Scientist: What is the target here, and where on it does the binder sit?

Colleague: It is a putative inactive receptor kinase from Triticinae, the grass group that includes wheat, and the sequence may be only one domain of it. The site mixes strands and loops. Aromatic and histidine residues dominate it (Trp67, His68, His78, His80, His100, Tyr121, Tyr124, Tyr145), with acidic Glu65 and Asp102 among them.

Scientist: These are the two chains I'm starting from. The binder is a nanobody, and both are numbered straight along the chain.
Target: MADDTKSLILFLLLSSSSLCFGSESDILCLRSLQQSVIDPNSVLKSSWIFEYPREGYICPFIGVECWHPNENRVLSVHLHNLGLQGTFPQGLQHCSSMTHLDLSNNNFSGPIPDISWLNPYLTYLDLSYNNFSGEIPESIVNLEYLNVLNLQHN
Starting binder: QVQLQESGGGLVQPGGSLRLSCAASGDISSFDIVGWYRQAPGHQRELVAVKINERATRYTESVKGRFTISRDNARKMVYLQMNSLKPEDTAVYYCNAIKWVRVDGDYHAERYWGQGTQVTVSS

Folding the sequences together gives this model.
């Protein structure tokens, strides 16, 4: 009986150890992104199915790559040319391990917000060919490891 | 055919050091991201260290200050220097590499894994 309690506590700790690798956070990232965008072609609605969670179930989602295919930890989000609309999807702040973000060639609008909350290891950011408006936020300099930054045609 | 092979694992006392090596062979010129994972019995595989590009390196919290990842692109080698080893570092260590490829205008990750090398830290 006591050993069963220790085993349950260890199991719960292992299940909730997402802070280092962000699995619950990464699921929140993608769920919030899906909820905030306007998806006229139902691309995310048809692919991003959250009803039966299991290890790695977000990795086959359209536009999503994971660090390991059996773990819910997002490496990249590539949603190029999908007809998406709305404002910048702020749920992306929960993708703490993401290195690549591509939202190019969609119909996103409104200002590009303060993006200092994006993963400091982000190396690729493409927001080009959208309807974003306003000034480039000064916080862009906080993305120290950025190799590619495309903001043209907004 | 691309293969990753780890070496340098073994038995070590707490406080000791090991250097893991990962050799890449086969028909490949370079990797974009290199890293080390580990898996202890009964646990999920976890990220230990990753070199995302020339400037960006990430470590899991429990190894910061003790482990150092490095790479030698000319020799297609990846290293993990492990200092101040603790019993909780006991695991099979896997080398990982990622190459970004474009398929129909989208980036996709080609992932490569080694077979693993055992590290045992016991008092």
């Amino acid at each position: 009986m006591a050993d069963d309690t220790k085993s349950l506590i260890l199991f719960l700790l292992l299940s909730s150890s997402s802070l280092c690798f962000g699995s619950e956070s990464d699921i929140l990232c993608l769920r919030s992104l899906q909820q905030s965008v306007i998806d006229p072609n139902s691309v995310l609605k048809s692919s991003w199915i959250f009803e039966y969670p299991r290890e790695g179930y977000i990795c086959p989602f359209i536009g999503v790559e994971c660090w390991h295919p059996n773990e819910n930890r997002v490496l990249s989000v590539h949603l190029h040319n999908l007809g998406l609309q709305g404002t910048f999807p702020q749920g992306l702040q929960h993708c703490s391990s993401m290195t690549h973000l591509d939202l190019s060639n969609n119909n996103f609008s409104g200002p590009i917000p303060d993006i200092s909350w994006l993963n400091p290891y982000l190396t690729y950011l493409d927001l080009s060919y959208n309807n974003f408006s306003g000034e480039i936020p000064e916080s862009i300099v906080n993305l120290e490891y950025l190799n590619v930054l495309n903001l043209q045609h907004n | 055919q691309v293969q990753l092979q780890e070496s340098g694992g073994g038995l070590v006392q707490p406080g000791g050091s090991l250097r893991l090596s990962c050799a890449a062979s086969g028909d490949i010129s370079s990797f974009d991201i290199v890293g080390w994972y580990r898996q202890a019995p009964g646990h999920q595989r976890e990220l230990v260290a990753v070199k995302i590009n020339e400037r960006a390196t990430r470590y899991t919290e429990s190894v910061k200050g003790r482990f150092t990842i490095s790479r030698d692109n000319a020799r297609k080698m990846v290293y993990l220097q492990m200092n101040s080893l603790k019993p909780e570092d006991t695991a099979v260590y896997y080398c990982n590499a990622i190459k970004w490829v474009r398929v129909d205008g989208d980036y996709h990750a080609e992932r490569y894994w080694g077979q693993g090398t055992q590290v045992t830290v016991s008092s």

Colleague: Every structure and every binding outcome we discuss is computed; none of it is measured. In the starting model, the binder's CDR2 lies against the target's Tyr121 and Tyr145, while its CDR3 covers Trp67, Leu75, His78 and Glu65. That design is our first baseline.

Scientist: First mutation, then: Asn53Asp in CDR2. The binder's Asn53 hydrogen-bonds to the backbone of the target's Tyr145. Is Asn53Asp predicted to favour binding or disfavour it?

Colleague: It disfavours it, by a large margin in the predictions, so the baseline stays. The model no longer places the binder reliably, so there are no new contacts to read. Asp is about the size of Asn, so the added negative charge is the likelier problem.

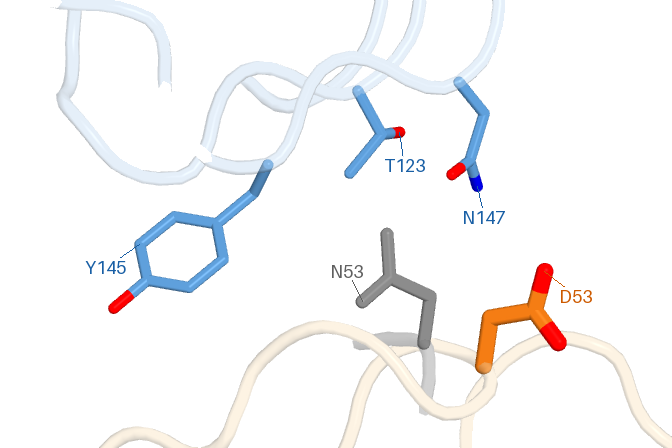
Close-up of Asn53Asp, with the old side chain in gray, the new one in orange and target residues Thr123, Tyr145 and Asn147 in blue, the variant laid onto the earlier design's pose. Only one of the repeated predictions is pictured each time, with dashes for its possible hydrogen bonds; the text follows the consensus of the predictions, so the two can differ.

Scientist: Next, two CDR2 mutations together: Ile52Val and Ala56Asp. Ile52 packs against the target's Thr99 and Tyr121, and Ala56 against its Tyr145. Does the pair strengthen the predicted binding?

Colleague: No, predicted binding gets much weaker, and the baseline is unchanged. Again the model settles on no dependable arrangement. Val is a little smaller than Ile, and Asp puts a charge where a small nonpolar residue sat; either could be to blame, and the pair can't separate them.

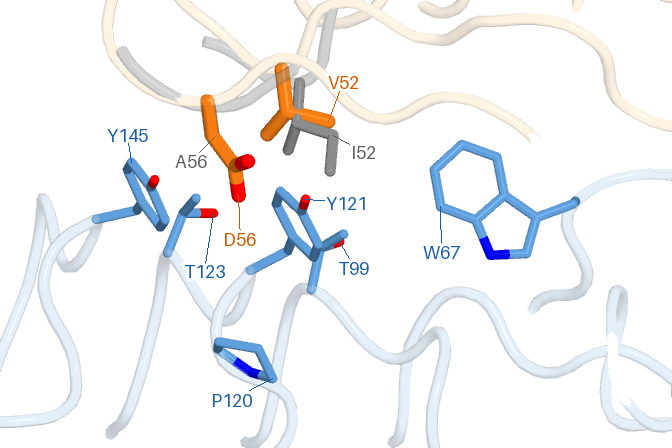
Close-up of Ile52Val and Ala56Asp beside target residues Trp67, Thr99, Pro120, Tyr121, Thr123 and Tyr145, the variant laid onto the earlier design's pose.

Scientist: Now CDR3, with Arg111Phe. Arg111 forms a salt bridge with the target's Glu65 and hydrogen-bonds to the backbone of its Cys66. Will Phe let the binder engage the target more strongly?

Colleague: No, about as strongly, by prediction, so the baseline stays. Phe111 packs against the target's Cys66, Trp67 and Leu75 instead. Elsewhere, the binder's Gln44 now packs on Glu55, and its Arg55 loses a hydrogen bond to the backbone of Leu146. Nonpolar contact probably makes up for the lost salt bridge.

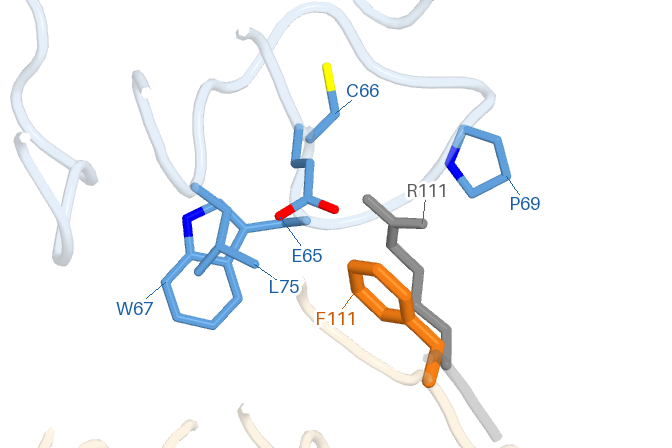
Close-up of Arg111Phe with target residues Glu65, Cys66, Trp67, Pro69 and Leu75.

Scientist: Three mutations this time: Thr57Asn, Ile98Arg and Arg111Ser. Thr57 has only marginal contact with the target's Tyr121, Ile98 packs on Trp67 and Leu75, and Arg111 has the contacts we just covered. Does this set favour binding or disfavour it?

Colleague: The predictions have it disfavouring binding heavily, and the baseline holds. The modelled pose is too uncertain to give contacts. Ile98Arg puts a charge against a nonpolar patch, which is a plausible cause, but three changes at once leave the blame open.

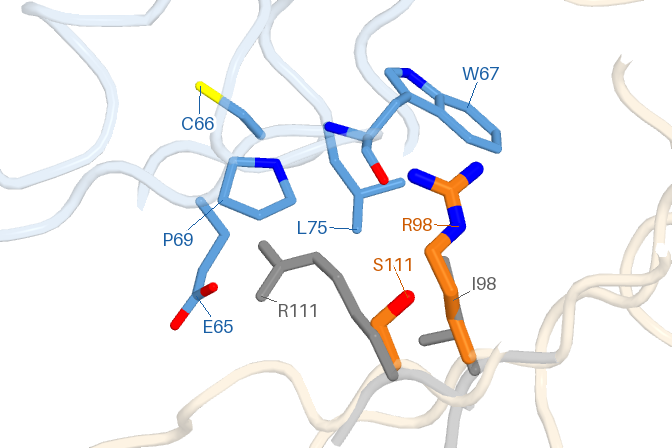
Close-up of Ile98Arg and Arg111Ser with target residues Glu65, Cys66, Trp67, Pro69 and Leu75, the variant laid onto the earlier design's pose.

Scientist: Back to position 53, with Asn53Tyr. Asn53 still has its hydrogen bond to the backbone of the target's Tyr145. Does Tyr strengthen the predicted binding?

Colleague: No, it is predicted to weaken it greatly, so Asn53 stays in the baseline. No trustworthy placement comes out of the model. Tyr is far bulkier than Asn, and there may be no room for it.

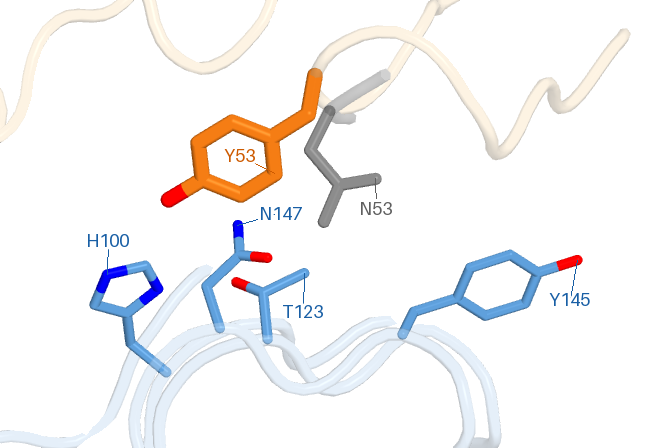
Close-up of Asn53Tyr with target residues His100, Thr123, Tyr145 and Asn147.

Scientist: Another triple: Val50Tyr, Ala56Trp and Trp100Ser. Val50 packs on the target's Trp67, Ala56 on Tyr145, and Trp100 on Leu75, Ser76 and His100. Will this design engage the target more strongly?

Colleague: No, far less strongly, according to the predictions, and the baseline remains. Its contacts can't be read with any confidence. Two small residues become large aromatics while a large aromatic becomes a small polar one, so sizes are upset in both directions; which change matters most is unknown.

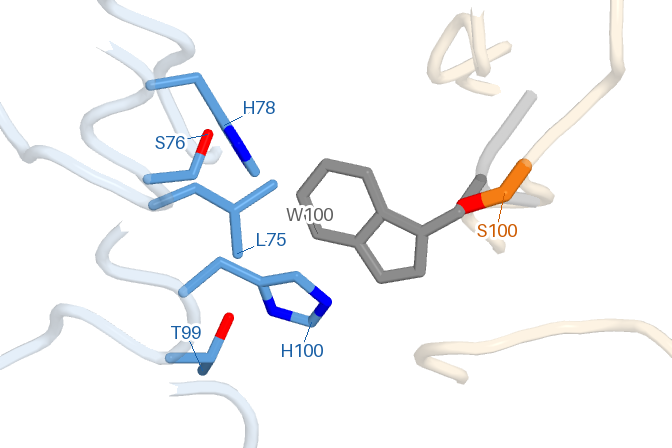
Close-up of Trp100Ser with target residues Leu75, Ser76, His78, Thr99 and His100, the variant laid onto the earlier design's pose.

Scientist: What about Asp106Phe with Tyr107Thr, both in CDR3? Asp106 only grazes the target's His80, while Tyr107 packs on His78 and Tyr124. Is the pair predicted to favour binding or disfavour it?

Colleague: Neither, it seems: predicted binding is about level, and the baseline is kept. Phe106 finds no lasting contact with the target. Thr107 still packs on His78 but not on Tyr124, and the binder's Trp100 gains a hydrogen bond to His100. That gain may help offset the smaller side chain at 107.

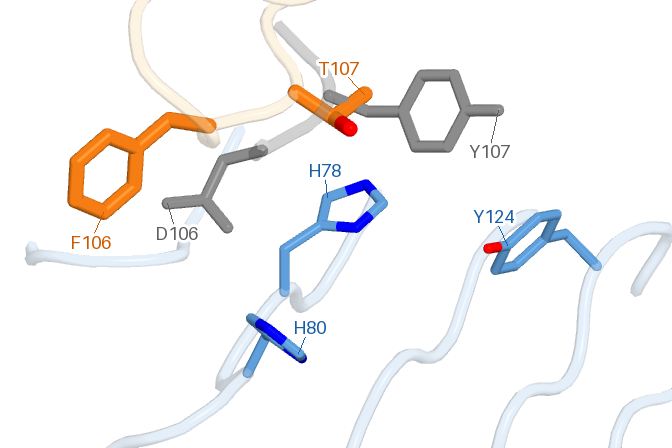
Close-up of Tyr107Thr and Asp106Phe with target residues His78, His80 and Tyr124.

Scientist: The same two positions again, plus one in CDR1: Ile33Gln, Asp106Pro and Tyr107Lys. Ile33 packs on the target's Trp67; the other two touch what they did before. Does this set strengthen binding?

Colleague: No, binding is predicted to stay about the same, so the baseline doesn't move. Gln33 makes only slight contact with the target's Trp67, Leu75 and Thr99, while Pro106 and Lys107 both pack on His78. The binder's Tyr37, Leu47 and Ile52 pick up contacts with Trp67, but Arg55 loses its hydrogen bond to Asn147 and His108 its bond to Glu65. Gains and losses appear to balance.

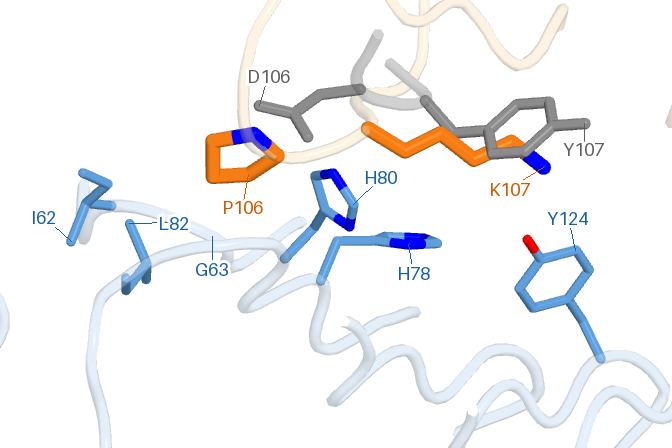
Close-up of Tyr107Lys and Asp106Pro with target residues Ile62, Gly63, His78, His80, Leu82 and Tyr124.

Scientist: Position 53 once more: Asn53Ser, together with Ala109Leu. Asn53 bonds to the backbone of the target's Tyr145, and Ala109 is only marginally in contact with Glu65 and Leu75. Will this let the binder engage more strongly?

Colleague: No, much less strongly, in the predictions, and the baseline stands. The model gives no firm pose. Ser is polar but shorter than Asn, so it may not reach the same partner; still, the larger Leu109 could share the blame.

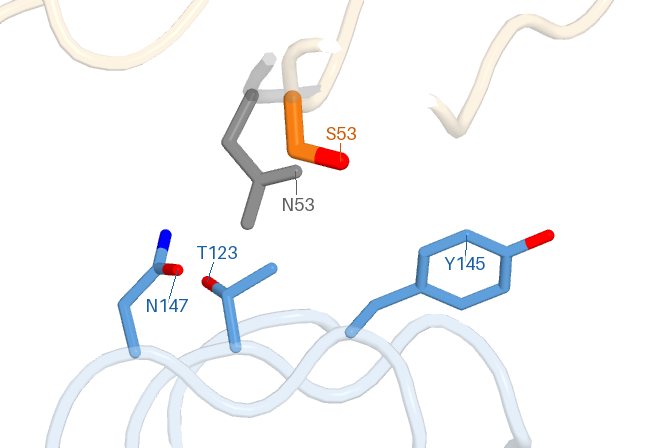
Close-up of Asn53Ser with target residues Thr123, Tyr145 and Asn147.

Scientist: Arg111Tyr, on its own. Arg111 holds the salt bridge to the target's Glu65 and the hydrogen bond to the Cys66 backbone. Does Tyr favour binding or disfavour it?

Colleague: Neither, as far as the predictions show, so Arg111 stays in the baseline. Tyr111 hydrogen-bonds to Glu65 and to the backbone of Cys66, and also packs on Cys66. Arg55 loses its bond to the Leu146 backbone. Tyr is both polar and aromatic, which probably lets it stand in for Arg here.

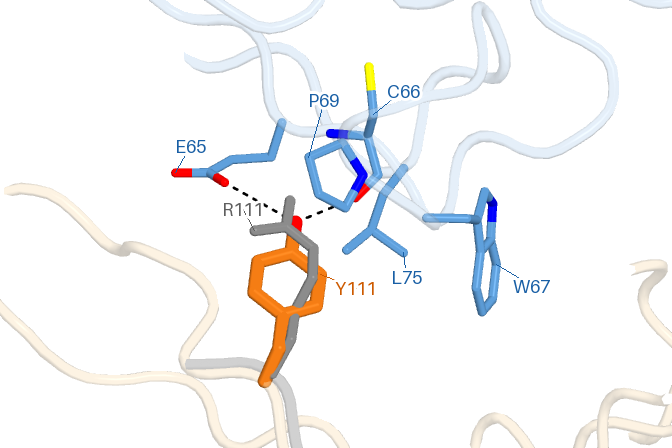
Close-up of Arg111Tyr with target residues Glu65, Cys66, Trp67, Pro69 and Leu75.

Scientist: Now Tyr107Phe with Arg111Asn. Tyr107 packs on the target's His78 and Tyr124, and Arg111 has the same contacts as before. Does the pair strengthen the predicted binding?

Colleague: No, it is predicted to be plainly weaker, though not among the steepest drops, and the baseline is unchanged. The contacts are too uncertain to describe. Phe is close to Tyr in size and shape, so I'd suspect Asn111, which is smaller than Arg and uncharged, but the pair doesn't prove it.

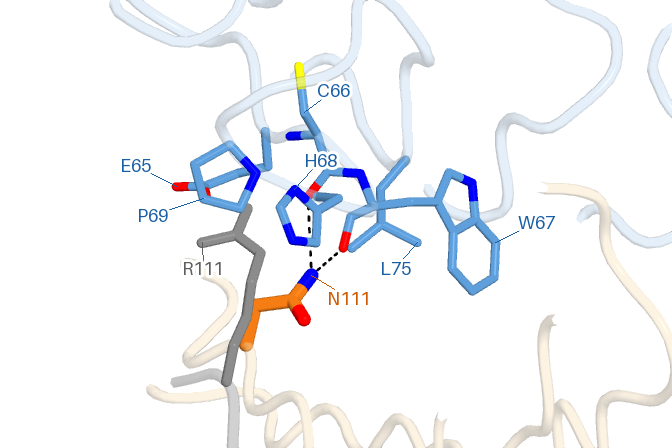
Close-up of Arg111Asn with target residues Glu65, Cys66, Trp67, His68, Pro69 and Leu75.

Scientist: Three in CDR2: Val50Trp, Arg55Phe and Arg58Leu. Val50 packs on the target's Trp67 and Arg58 on Tyr121. Arg55 packs on Tyr145 and hydrogen-bonds to Asn147 and to the backbones of Glu144 and Leu146. Will this design engage the target more strongly?

Colleague: No, far less strongly, by prediction, so all three original residues stay. No reliable pose survives in the model. Phe55 can't form the side-chain hydrogen bonds Arg55 made, which may be part of it, but the other two changes are tangled up with that one.

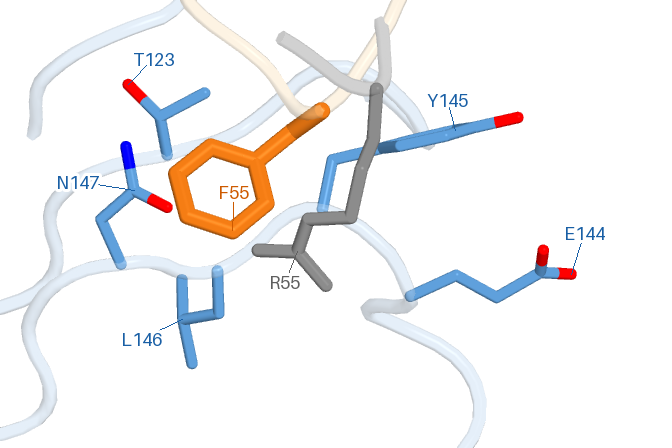
Close-up of Arg55Phe with target residues Thr123, Glu144, Tyr145, Leu146 and Asn147, the variant laid onto the earlier design's pose.

Scientist: Position 58 alone, then: Arg58Asp. Arg58 packs on the target's Tyr121. Does reversing the charge favour binding or disfavour it?

Colleague: It favours it, in the predictions, and Asp58 is carried into the new baseline. Asp58 still packs on Tyr121, while Arg55 loses its hydrogen bonds to Asn147 and the Leu146 backbone. These contacts don't explain the improvement.

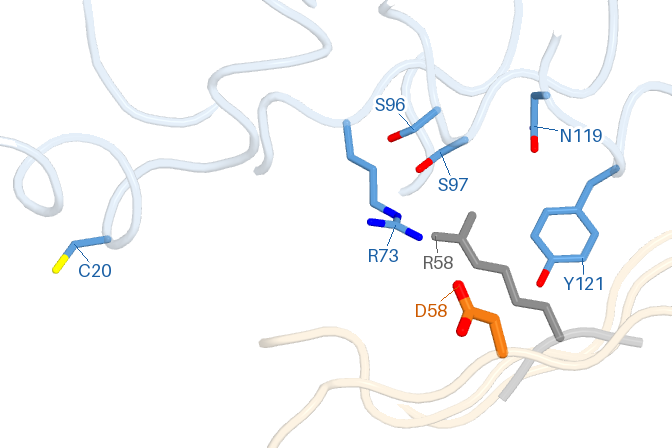
Close-up of Arg58Asp with target residues Cys20, Arg73, Ser96, Ser97, Asn119 and Tyr121.

Scientist: On that baseline, Tyr107Leu. Tyr107 packs on the target's His78 and Tyr124. Does Leu strengthen binding?

Colleague: No, predicted binding stays about the same, and the baseline keeps Tyr107. Leu107 packs on Tyr124 only. A nonpolar side chain of moderate size seems to be enough here, even without the aromatic ring.

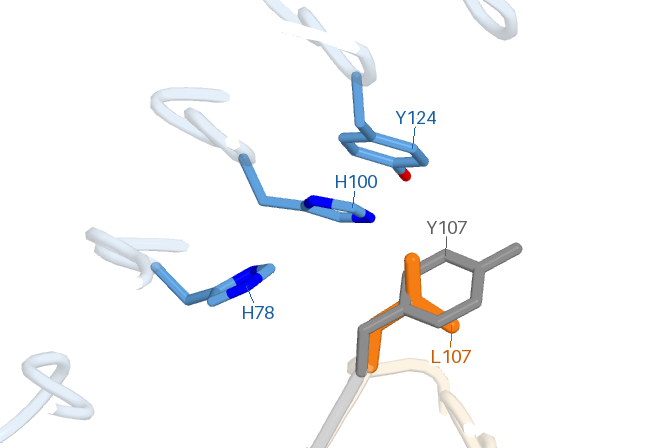
Close-up of Tyr107Leu with target residues His78, His100 and Tyr124.

Scientist: Tyr107Leu again, now with Trp100Phe and Arg111His. Trp100 packs on the target's Leu75, Ser76 and His100; Tyr107 and Arg111 have their usual partners. Will the three together engage the target more strongly?

Colleague: Yes, more strongly, by prediction, and all three join the baseline. Phe100 packs on Leu75, Ser76, His78 and His100, Leu107 on His78, His100 and Tyr124, and His111 on Trp67. The binder's Asp58 and Arg102 gain hydrogen bonds to Tyr121 and Tyr124, while Tyr37 no longer packs on His68. Leu107 alone was neutral, so the gain probably comes from Phe100, His111 or the combination.

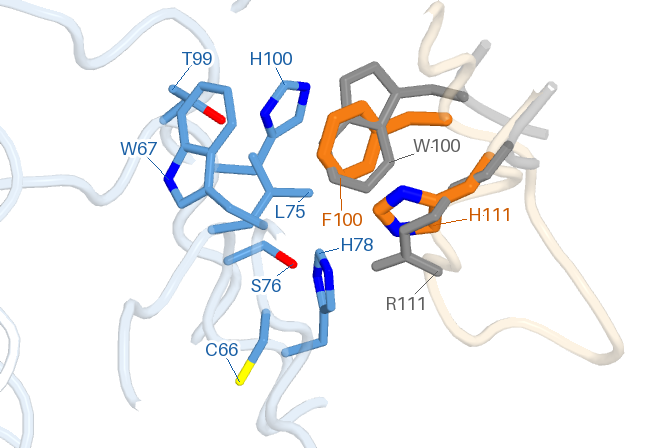
Close-up of Trp100Phe and Arg111His with target residues Cys66, Trp67, Leu75, Ser76, His78, Thr99 and His100.

Scientist: Next, Glu54Asp, Asp106Thr and His108Arg. Glu54 has no lasting contact with the target, Asp106 grazes His80, and His108 is only marginally near Glu65. Does this set favour binding or disfavour it?

Colleague: Neither, it seems, in the predictions, so the baseline carries on as it was. Arg108 forms a salt bridge with the target's Glu65, as opposite charges would suggest, but Asp54 and Thr106 make no steady contact. The new salt bridge brings no predicted gain overall.

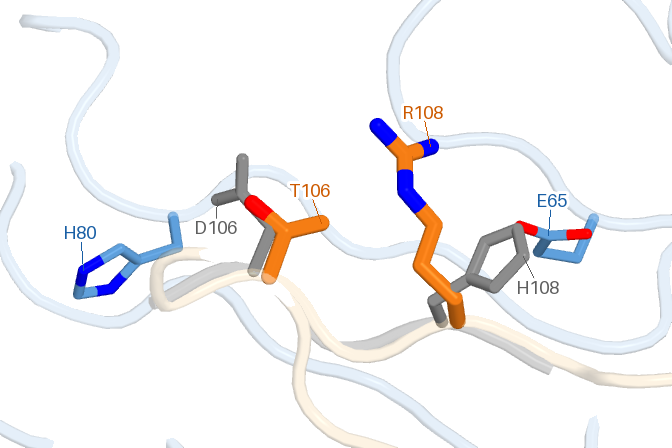
Close-up of His108Arg and Asp106Thr with target residues Glu65 and His80.

Scientist: Val50Met with Leu107Ala. Val50 packs on the target's Trp67, and Leu107 on His78, His100 and Tyr124. Does the pair strengthen the predicted binding?

Colleague: No, it gets much weaker in the predictions, and the baseline keeps Val50 and Leu107. Met50 packs on Trp67 and Tyr121, but Ala107 keeps only a hydrogen bond from its backbone to His78. Gln44 and Arg45 gain packing on Glu55 and His68, while Arg102 loses its bond to Tyr124. Ala is probably too small to replace Leu's packing, though Met50 may contribute.

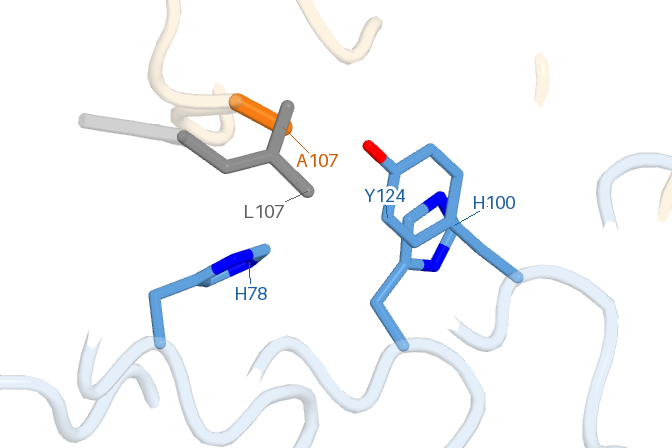
Close-up of Leu107Ala with target residues His78, His100 and Tyr124.

Scientist: Arg102Pro with Asp106Thr. The binder's Arg102 forms salt bridges with the target's Asp102 and Asp126 and a hydrogen bond to Tyr124; the binder's Asp106 just grazes His80. Will this pair let the binder engage more strongly?

Colleague: Yes, more strongly, the predictions say, and both mutations enter the baseline. Pro102 has no steady contact, but Thr106 packs on His78 and His80 and hydrogen-bonds to the target's Asp102. His108 now packs on His78, while Leu107 loses His78 and His100. Replacing the binder's acidic Asp106 near the target's acidic Asp102 may help, but the contacts don't show why losing Arg102's salt bridges costs so little.

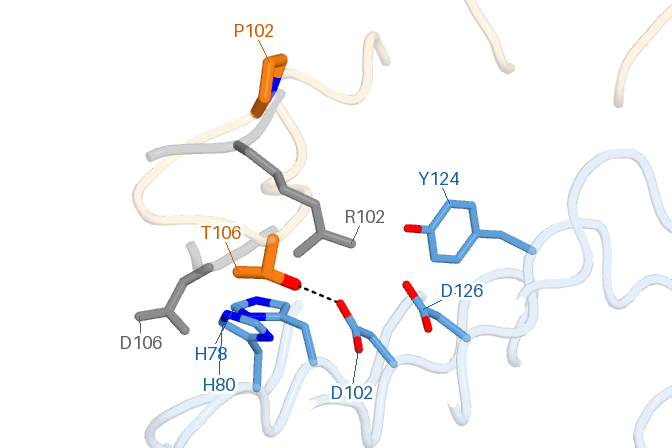
Close-up of Asp106Thr and Arg102Pro with target residues His78, His80, Asp102, Tyr124 and Asp126.

Scientist: So which design comes out best overall?

Colleague: This last baseline. It carries Arg58Asp, Trp100Phe, Arg102Pro, Asp106Thr, Tyr107Leu and Arg111His, and it is predicted to bind far better than the starting design.
Final binder: QVQLQESGGGLVQPGGSLRLSCAASGDISSFDIVGWYRQAPGHQRELVAVKINERATDYTESVKGRFTISRDNARKMVYLQMNSLKPEDTAVYYCNAIKFVPVDGTLHAEHYWGQGTQVTVSS

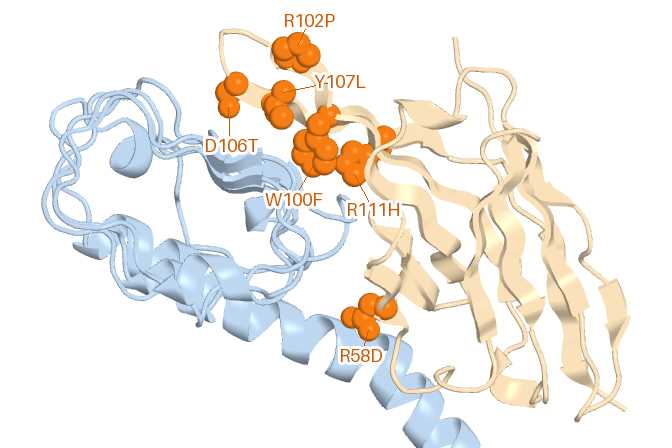
The whole final complex, with the target in pale blue, the binder in pale orange and the side chains that differ from the start as orange spheres.

Scientist: What does this target want from a binder, then?

Colleague: In CDR2, the predictions favor keeping Asn53: Asp and Tyr each fail alone, and Ser fails alongside Ala109Leu. They also favor small or medium nonpolar residues at 50, 52 and 56, against the target's Trp67, Tyr121 and Tyr145. Every replacement tried there sits in a losing combination, so that lesson is less certain. Arg55 looks worth keeping for its bond to the Glu144 backbone and its packing on Tyr145, though Phe55 was tested only in a group. At 58, Asp is the clear preference, for reasons the contacts leave open.

Scientist: And CDR3?

Colleague: Keep a nonpolar residue at 98 against Trp67 and Leu75, and an aromatic at 100 against Leu75, Ser76 and His100. Arg98 and Ser100 each appear in a losing group. Position 107 is tolerant: Leu, Thr and Lys all hold up in at least one design, but Ala may be too small. Position 111 accepts Arg, Phe or Tyr equally, and His belongs to a winning set; Asn and Ser appear only in losing ones. At 106, Thr is favored alongside Pro102, though it was neutral in another set.

Scientist: So what should I avoid?

Colleague: Altering Asn53, placing charge against the nonpolar and aromatic patches, and crowding CDR2 with large side chains. Nor should an added salt bridge be assumed to help: Arg108 gained one with Glu65 and the predicted binding didn't improve.